# Mutating a nanobody against a short chain dehydrogenase-like protein

The target was the short chain dehydrogenase-like proteobacteria domain-containing protein from Erythrobacteraceae.

Target sequence: MNNALVEVTGLPAAPIDAAAAFHRDFVDQIRRYAREGDVVVVFDHADHDHRAWRLAAVQELAREAAPHRVNGVEGEDVQQVSETLFYLQSASGVTGQLLELARTSD

Starting nanobody, numbered sequentially along the chain: QVQLQESGGGLVQAGGSLRLSCAASGHISSDYYMGWFRQAPGKEREFVGAINWGDGSTSYADSVKDRFTISRDNAKNTVYLEMNNLKPEDTAVYYCAAQRIVTDSSGRKIAVPYWGQGTQVTVSS

Predicted complex (target, then binder):
């Protein structure tokens, strides 16, 4: 069971504008990948203002993609993203989640 | 292409210890994650723990934290699972796994898993 990654970059700073840009530029790609397998959407860390629209988008994408899974992560650290993907290999009941990764303090 | 071979499973009394090994054939580079999953009868496969092949950092499921240790031997292309203070609920088939993120021919990034055949661990009370 392979997870395809969709890396979300270049979003505007304001949450309303970011949500609009995400739906315009990324949702069709996520839908295409979700027809063929599981998907993880990789967001950067952002202010709490972004969590609601990100979670809602991930939940709706997950609902549409069933039985394939769609989850999101907040954080771009390659090591943490890879660890999360490894975990998800066995977490068949985990879908529609938005997982906040640890901020890199180093 | 990577092939994984587990060894070291068996029967052990509760409170005992066991060491599993997983030897990888083929090239293992620093961008691999390797680790262990387990599946008990009638349950879904669950994560046990992982090691980053590049820097050796480890992570563990809460249920085994402080009892299980993952380590690696780069020269032997081998990852180990040391299991201590075993309990009957640790009874399962233990699978070695590896993962690498690759870009496929269409430009899509995909996490590609590799699985061993599994080794049975049975903990009697």
């Amino acid at each position: 069971m392979n997870n395809a990654l969709v890396e979300v970059t270049g979003l505007p700073a304001a949450p309303i504008d970011a949500a609009a840009a995400f739906h315009r530029d990324f949702v069709d790609q996520i839908r295409r990948y979700a027809r063929e397998g599981d998907v993880v959407v990789v967001f950067d860390h952002a202010d709490h203002d972004h969590r609601a629209w990100r979670l809602a988008a991930v939940q709706e994408l997950a609902r549409e993609a069933a039985p394939h899974r769609v989850n999101g992560v907040e954080g771009e650290d390659v090591q943490q993203v890879s660890e999360t993907l490894f975990y998800l290999q066995s977490a068949s009941g985990v879908t529609g989640q938005l997982l906040e990764l640890a901020r890199t303090s180093d | 292409q990577v092939q994984l071979q587990e060894s070291g499973g068996g029967l052990v009394q509760a409170g005992g210890s066991l060491r599993l090994s997983c030897a990888a054939s083929g090239h293992i580079s620093s961008d691999y994650y390797m680790g262990w999953f387990r599946q008990a009868p009638g349950k879904e496969r669950e994560f046990v723990g992982a090691i980053n092949w590049g820097d050796g950092s480890t992570s563990y499921a809460d249920s085994v934290k402080d009892r299980f240790t993952i380590s690696r031997d780069n020269a032997k292309n081998t990852v180990y699972l040391e299991m201590n203070n075993l309990k009957p609920e640790d009874t399962a088939v233990y699978y070695c796994a590896a993962q690498r993120i690759v870009t496929d021919s269409s430009g899509r990034k995909i996490a590609v898993p590799y699985w061993g055949q599994g080794t049975q661990v049975t903990v009697s009370s």

All structures and binding effects were predicted by computation, not measured in experiments.

## Y33I, D55N and A98Q

With Y33I, D55N and A98Q, predicted affinity fell below that of the starting design, the first baseline. In CDR1, the binder's Y33 had lain against target S82, E83 and F86 and hydrogen-bonded to the Q79 backbone. Isoleucine reached only Q79 and F86, while the new N55 and Q98 merely grazed the target. Binder Q99 also lost hydrogen bonds to target F86 and Q89. Poorer helix coverage may have contributed.

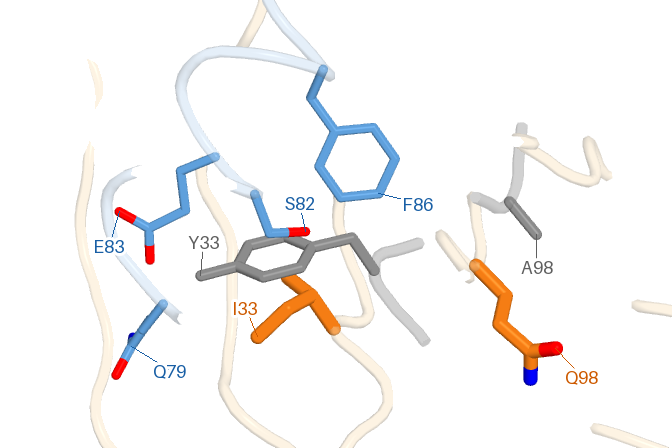
Y33I and A98Q near target Q79, S82, E83 and F86, with old side chains gray, new ones orange and target residues blue. In every panel, a dashed line is a polar contact in that particular model; only those that persist from model to model count as bonds in the text.

## S57Q and R108F

Combining S57Q with R108F made the modelled interaction weaker. In CDR3, R108 had formed a salt bridge with target E36. Phenylalanine preserved the packing against target A4 and Y33 but had no charge to offer, a likely reason for the decline. Q57 in CDR2 only brushed target Q79.

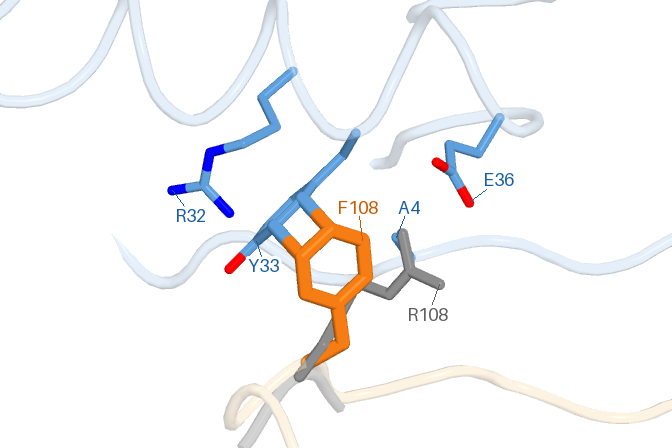
R108F beside target A4, R32, Y33 and E36.

## D55N, S57A and V112P

Predicted binding was greatly reduced by D55N, S57A and V112P, and the variant could not be placed reliably. Binder D55 and S57 had made no lasting contact, and V112 had scarcely reached target N2, so the old contacts did not explain the drop. Proline may have distorted the CDR3 backbone.

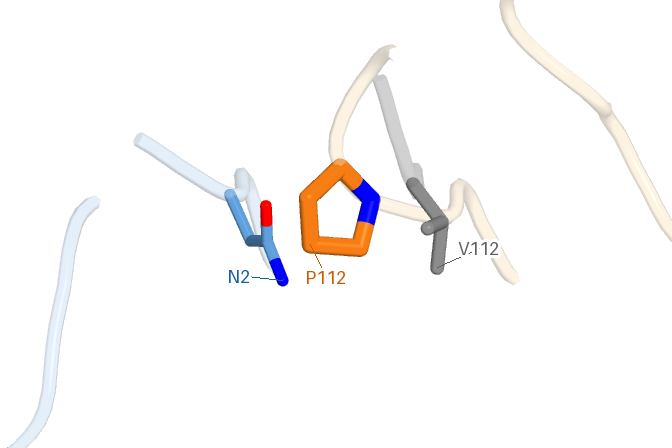
V112P near target N2, with the variant overlaid on the baseline pose.

## G35M and I110V

The pair G35M and I110V sharply lowered predicted affinity and left the binding mode uncertain. Binder G35 in CDR1 had sat at the edge of target F86, and binder I110 had rested on target N2. Methionine might have crowded the space around the F86 ring, although neither mutation was tested alone.

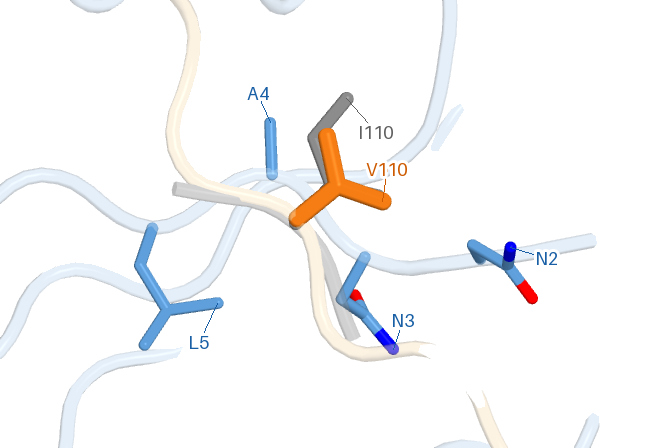
I110V alongside target N2, N3, A4 and L5.

## I101A and P113R

After the CDR3 mutations I101A and P113R, the modelled interaction became much weaker, with no dependable complex. I101 had leaned on target L85, and P113 on target Q89. Shortening a hydrophobic side chain while replacing a compact ring with a long, charged one plausibly spoiled the fit against this helix.

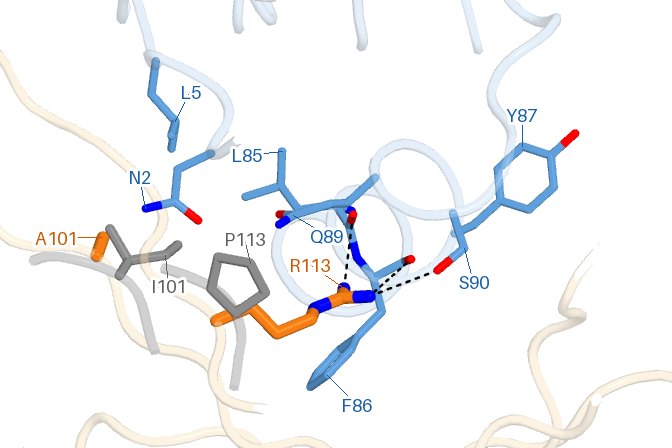
P113R and I101A among target residues including L5, L85, F86 and Q89.

## Q99V and P113S

Together, Q99V and P113S were expected to reduce affinity severely. In CDR3, Q99 had hydrogen-bonded to target Q89 and the backbone of S82 and F86, while also contacting L85. Valine, whose side chain cannot form such bonds, kept only packing on F86. Binder S113 gained hydrogen bonds to target N2 and Q89, but these apparently could not compensate. The bond from framework E44 to target S92 also disappeared.

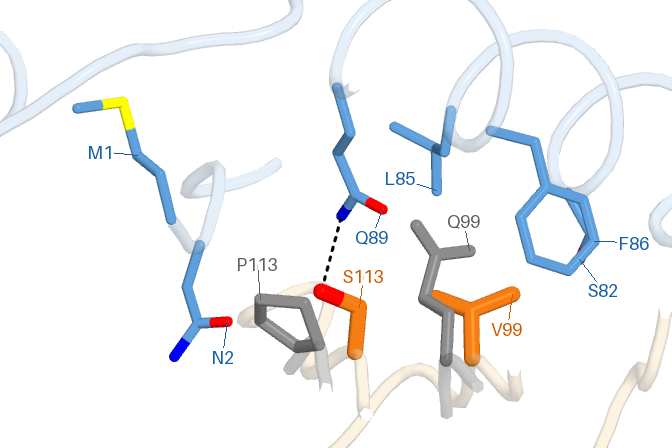
Q99V and P113S near target N2, S82, L85, F86 and Q89.

## K109W and I110F

Predicted affinity fell steeply with K109W and I110F, and no trustworthy arrangement emerged. In the baseline, CDR3 residue K109 paired its backbone with target L5 and formed a salt bridge with target E7. Tryptophan removed that charge, and adjacent aromatic rings may have been too bulky beside the target strand.

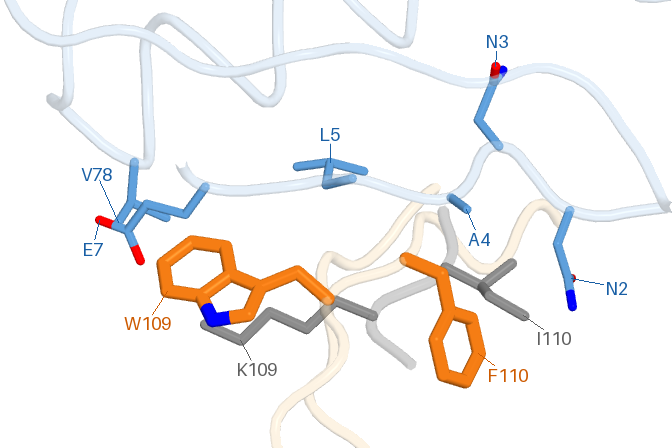
K109W and I110F along target N2 to L5, E7 and V78.

## D55N and I101V

The mutations D55N and I101V left predicted binding essentially unchanged and were not kept. Binder V101 only skimmed target S82 and L85, where isoleucine had packed against L85, and binder N55 hardly reached target Q79. A slightly shorter hydrophobic residue at 101 therefore seemed tolerable, and D55N looked unlikely to explain the earlier losses by itself.

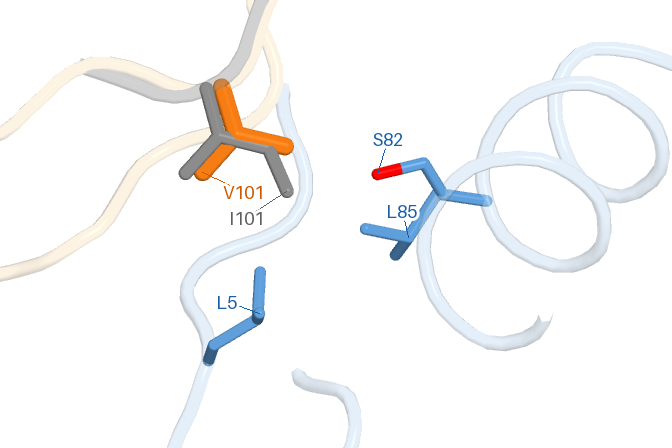
I101V next to target L5, S82 and L85.

## Y33N, S57D and A98R

The variant carrying Y33N, S57D and A98R had far weaker predicted binding and no well-defined position on the target. Asparagine removed the broad side chain that had covered target S82, E83 and F86. The other mutations added charges where there had been little or no contact, and their share of the effect was unclear.

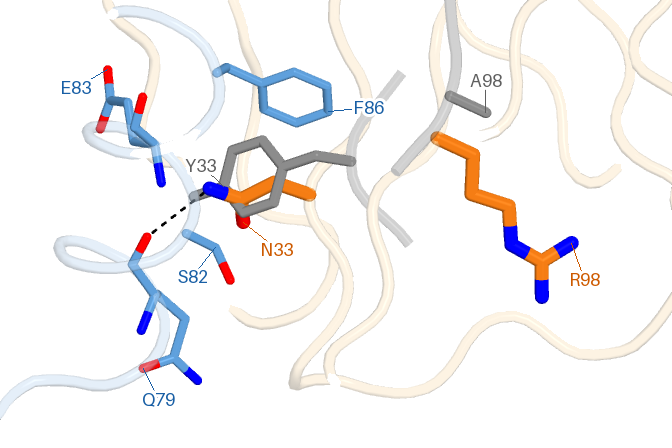
Y33N and A98R with target Q79, S82, E83 and F86.

## Q99F and K109N

Introducing Q99F and K109N weakened the modelled interaction drastically, leaving no credible pose to inspect. Phenylalanine could not reproduce glutamine's hydrogen bonds to the target helix, and asparagine could not replace lysine's salt bridge with target E7. Either loss might have unseated CDR3.

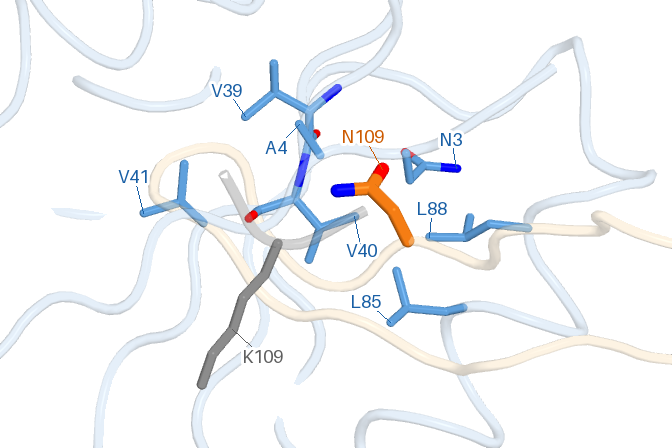
K109N in the variant superimposed on the baseline pose, with target residues including N3, A4 and L85.

## Q99W, I101H and A111N

A large fall in predicted affinity followed Q99W, I101H and A111N, and the complex could not be modelled with confidence. The original CDR3 residues had all touched target L85, and A111 had also paired its backbone with target N3. Larger or more polar side chains probably fitted poorly around that leucine.

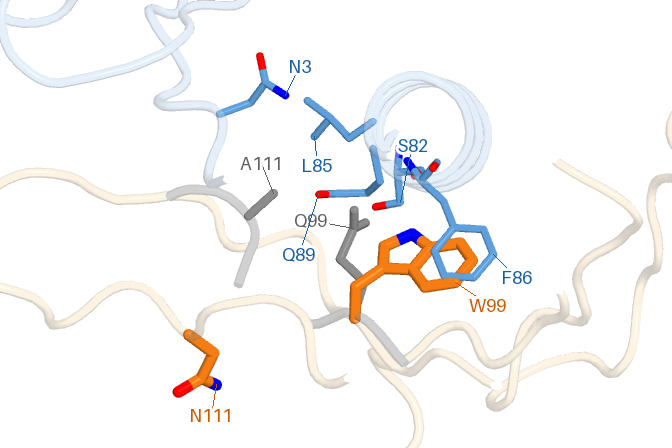
Q99W and A111N laid onto the baseline pose, near target N3, S82, L85, F86 and Q89.

## R100K and I110L

With R100K and I110L, predicted affinity rose, and this variant became the baseline. Neither arginine nor lysine at binder position 100 made a persistent target contact. At 110, packing moved from target N2 to A4. Leucine branches farther from the backbone than isoleucine and may have suited the strand better, though an indirect effect of K100 remained possible.

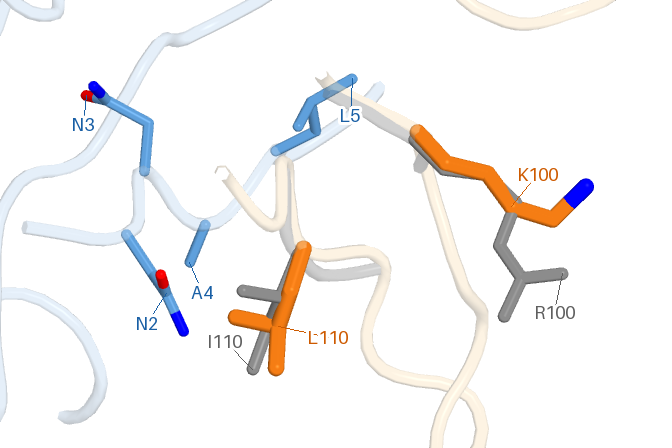
I110L and R100K with target N2, N3, A4 and L5.

## N52S and P113V

The modelled interaction grew stronger with N52S and P113V, and both were carried forward. Binder V113 still packed against target Q89 and added a backbone hydrogen bond to target N2, perhaps because valine has the backbone NH that proline lacks. Serine had made that bond too, alongside Q99V, so it was no guarantee of a gain.

In CDR2, S52 gave up asparagine's hydrogen bond to target Q79 while S57 acquired one. The improvement came despite the loss of bonds from binder Y33 to target Q79 and from binder Q99 to target Q89.

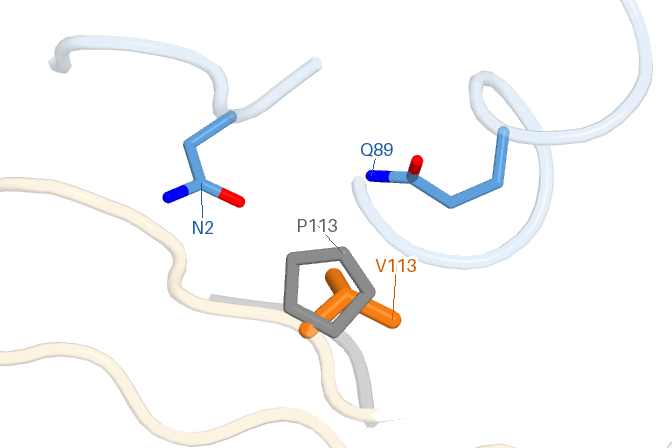
P113V beside target N2 and Q89.

## M34T, R108D and V112L

Relative to the new baseline, M34T, R108D and V112L reduced predicted binding. Binder positions 34 and 112 stayed at the fringe of the interface. D108 formed hydrogen bonds with target Q29 and Y33, but the salt bridge to E36 and the packing on A4 were gone. As with R108F, this suggested that the acidic E36 favored a positive partner.

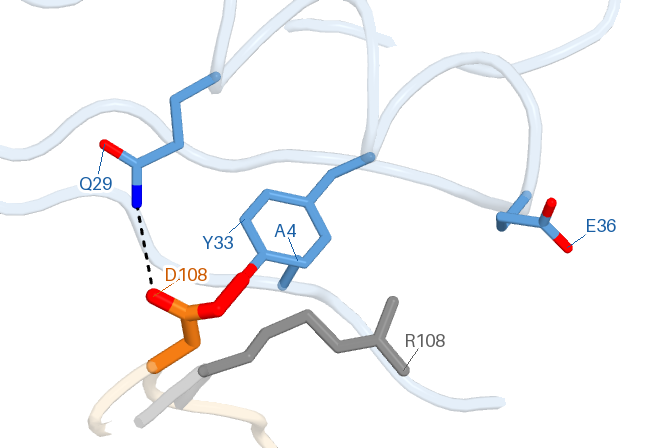
R108D among target A4, Q29, Y33 and E36.

## R108W and K109A

Pairing R108W with K109A was expected to reduce affinity greatly. Binder W108 lay against target Y33 and E36, and A109 retained the backbone bond to target L5, yet the salt bridges to E36 and E7 both vanished. Binder I101 also lost its contact with target L85, and V113 its bond to target N2. Aromatic packing seemed a poor substitute for complementary charge.

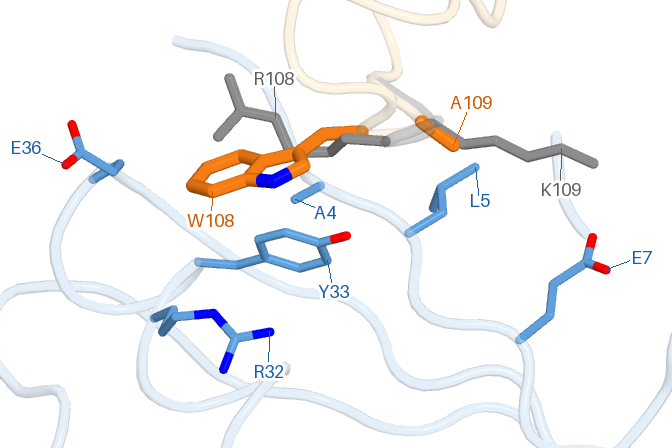
R108W and K109A near target L5, E7, Y33 and E36.

## Y33W and A97S

Predicted affinity dropped far below the baseline with Y33W and A97S. The contacts offered no clear reason: binder W33 kept tyrosine's packing and added a hydrogen bond to target Q79, while S97 still met target F86. A bulky indole, or a polar hydroxyl beside the F86 ring, may have carried a cost.

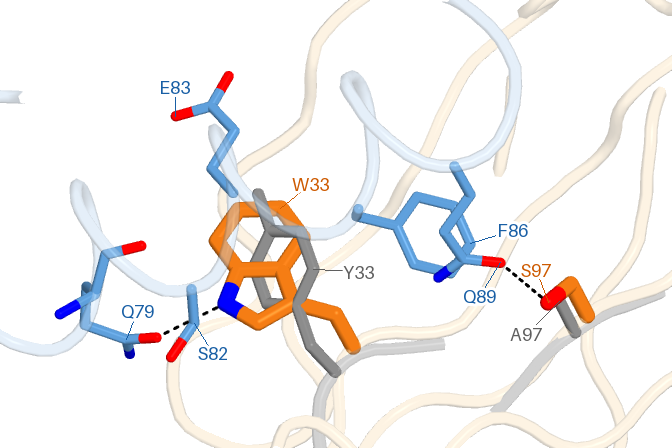
Y33W and A97S with target Q79, S82, E83, F86 and Q89.

## Y33L, T58A and L110D

The combination of Y33L, T58A and L110D improved predicted binding and was adopted. Binder L33 covered target S82, E83 and F86 as tyrosine had, which isoleucine had not managed. D110 stayed against target A4, and A58 made no stable contact. Hydrogen bonds from binder D55 to target Q79 and from binder S59 to target E83 were lost, so the contacts did not account for the gain, and no single mutation could be credited.

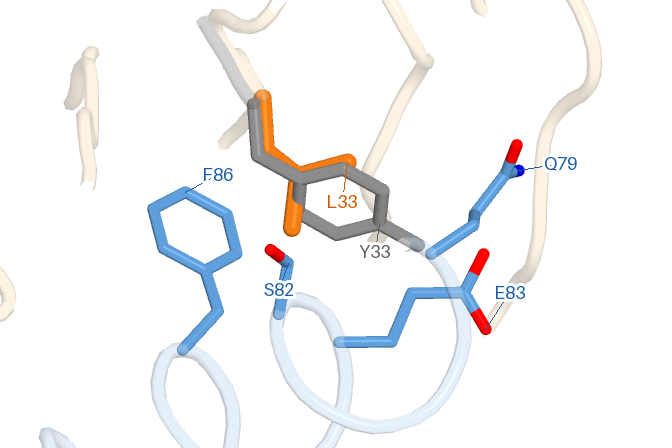
Y33L facing target Q79, S82, E83 and F86.

## The design with Y33L, N52S, T58A, R100K, I110D and P113V

This last variant was the best overall, with predicted binding far stronger than at the start and a confidently modelled interface.

Final sequence: QVQLQESGGGLVQAGGSLRLSCAASGHISSDYLMGWFRQAPGKEREFVGAISWGDGSASYADSVKDRFTISRDNAKNTVYLEMNNLKPEDTAVYYCAAQKIVTDSSGRKDAVVYWGQGTQVTVSS

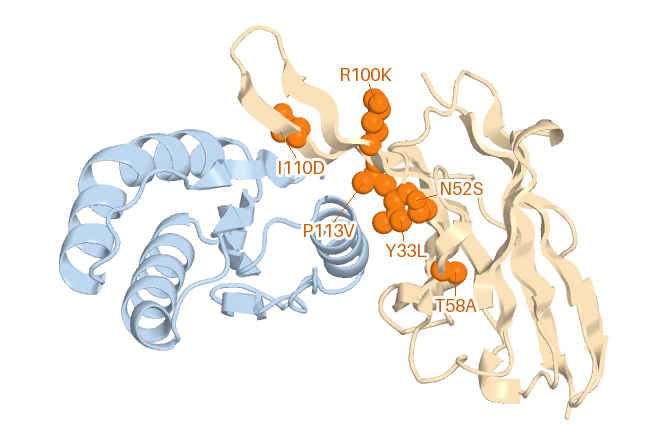
The whole final complex, with the target pale blue, the binder pale orange and side chains that differ from the start as orange spheres.

The predictions favored a binder that enclosed target F86 with nonpolar side chains: L33, framework F37 and F47, and the small A50 and A97. Binder Q99 anchored the same helix by hydrogen-bonding to its backbone, I101 and A111 covered target L85, and V113 and W115 met target Q89. Binder S57 and E44 added polar links to target Q79 and S92.

Along CDR3, the models favored backbone bonds from binder 109, 111 and 113 to target L5, N3 and N2, with positive side chains at 108 and 109 facing target E36 and E7. Position 110 accepted either leucine or aspartate against target A4.

Because mutations always came in groups, the changes to avoid were inferred. The predictions disfavored variants that replaced binder Q99, removed the positive charge at 108 or 109, or put bulkier or more polar side chains around target L85 and F86.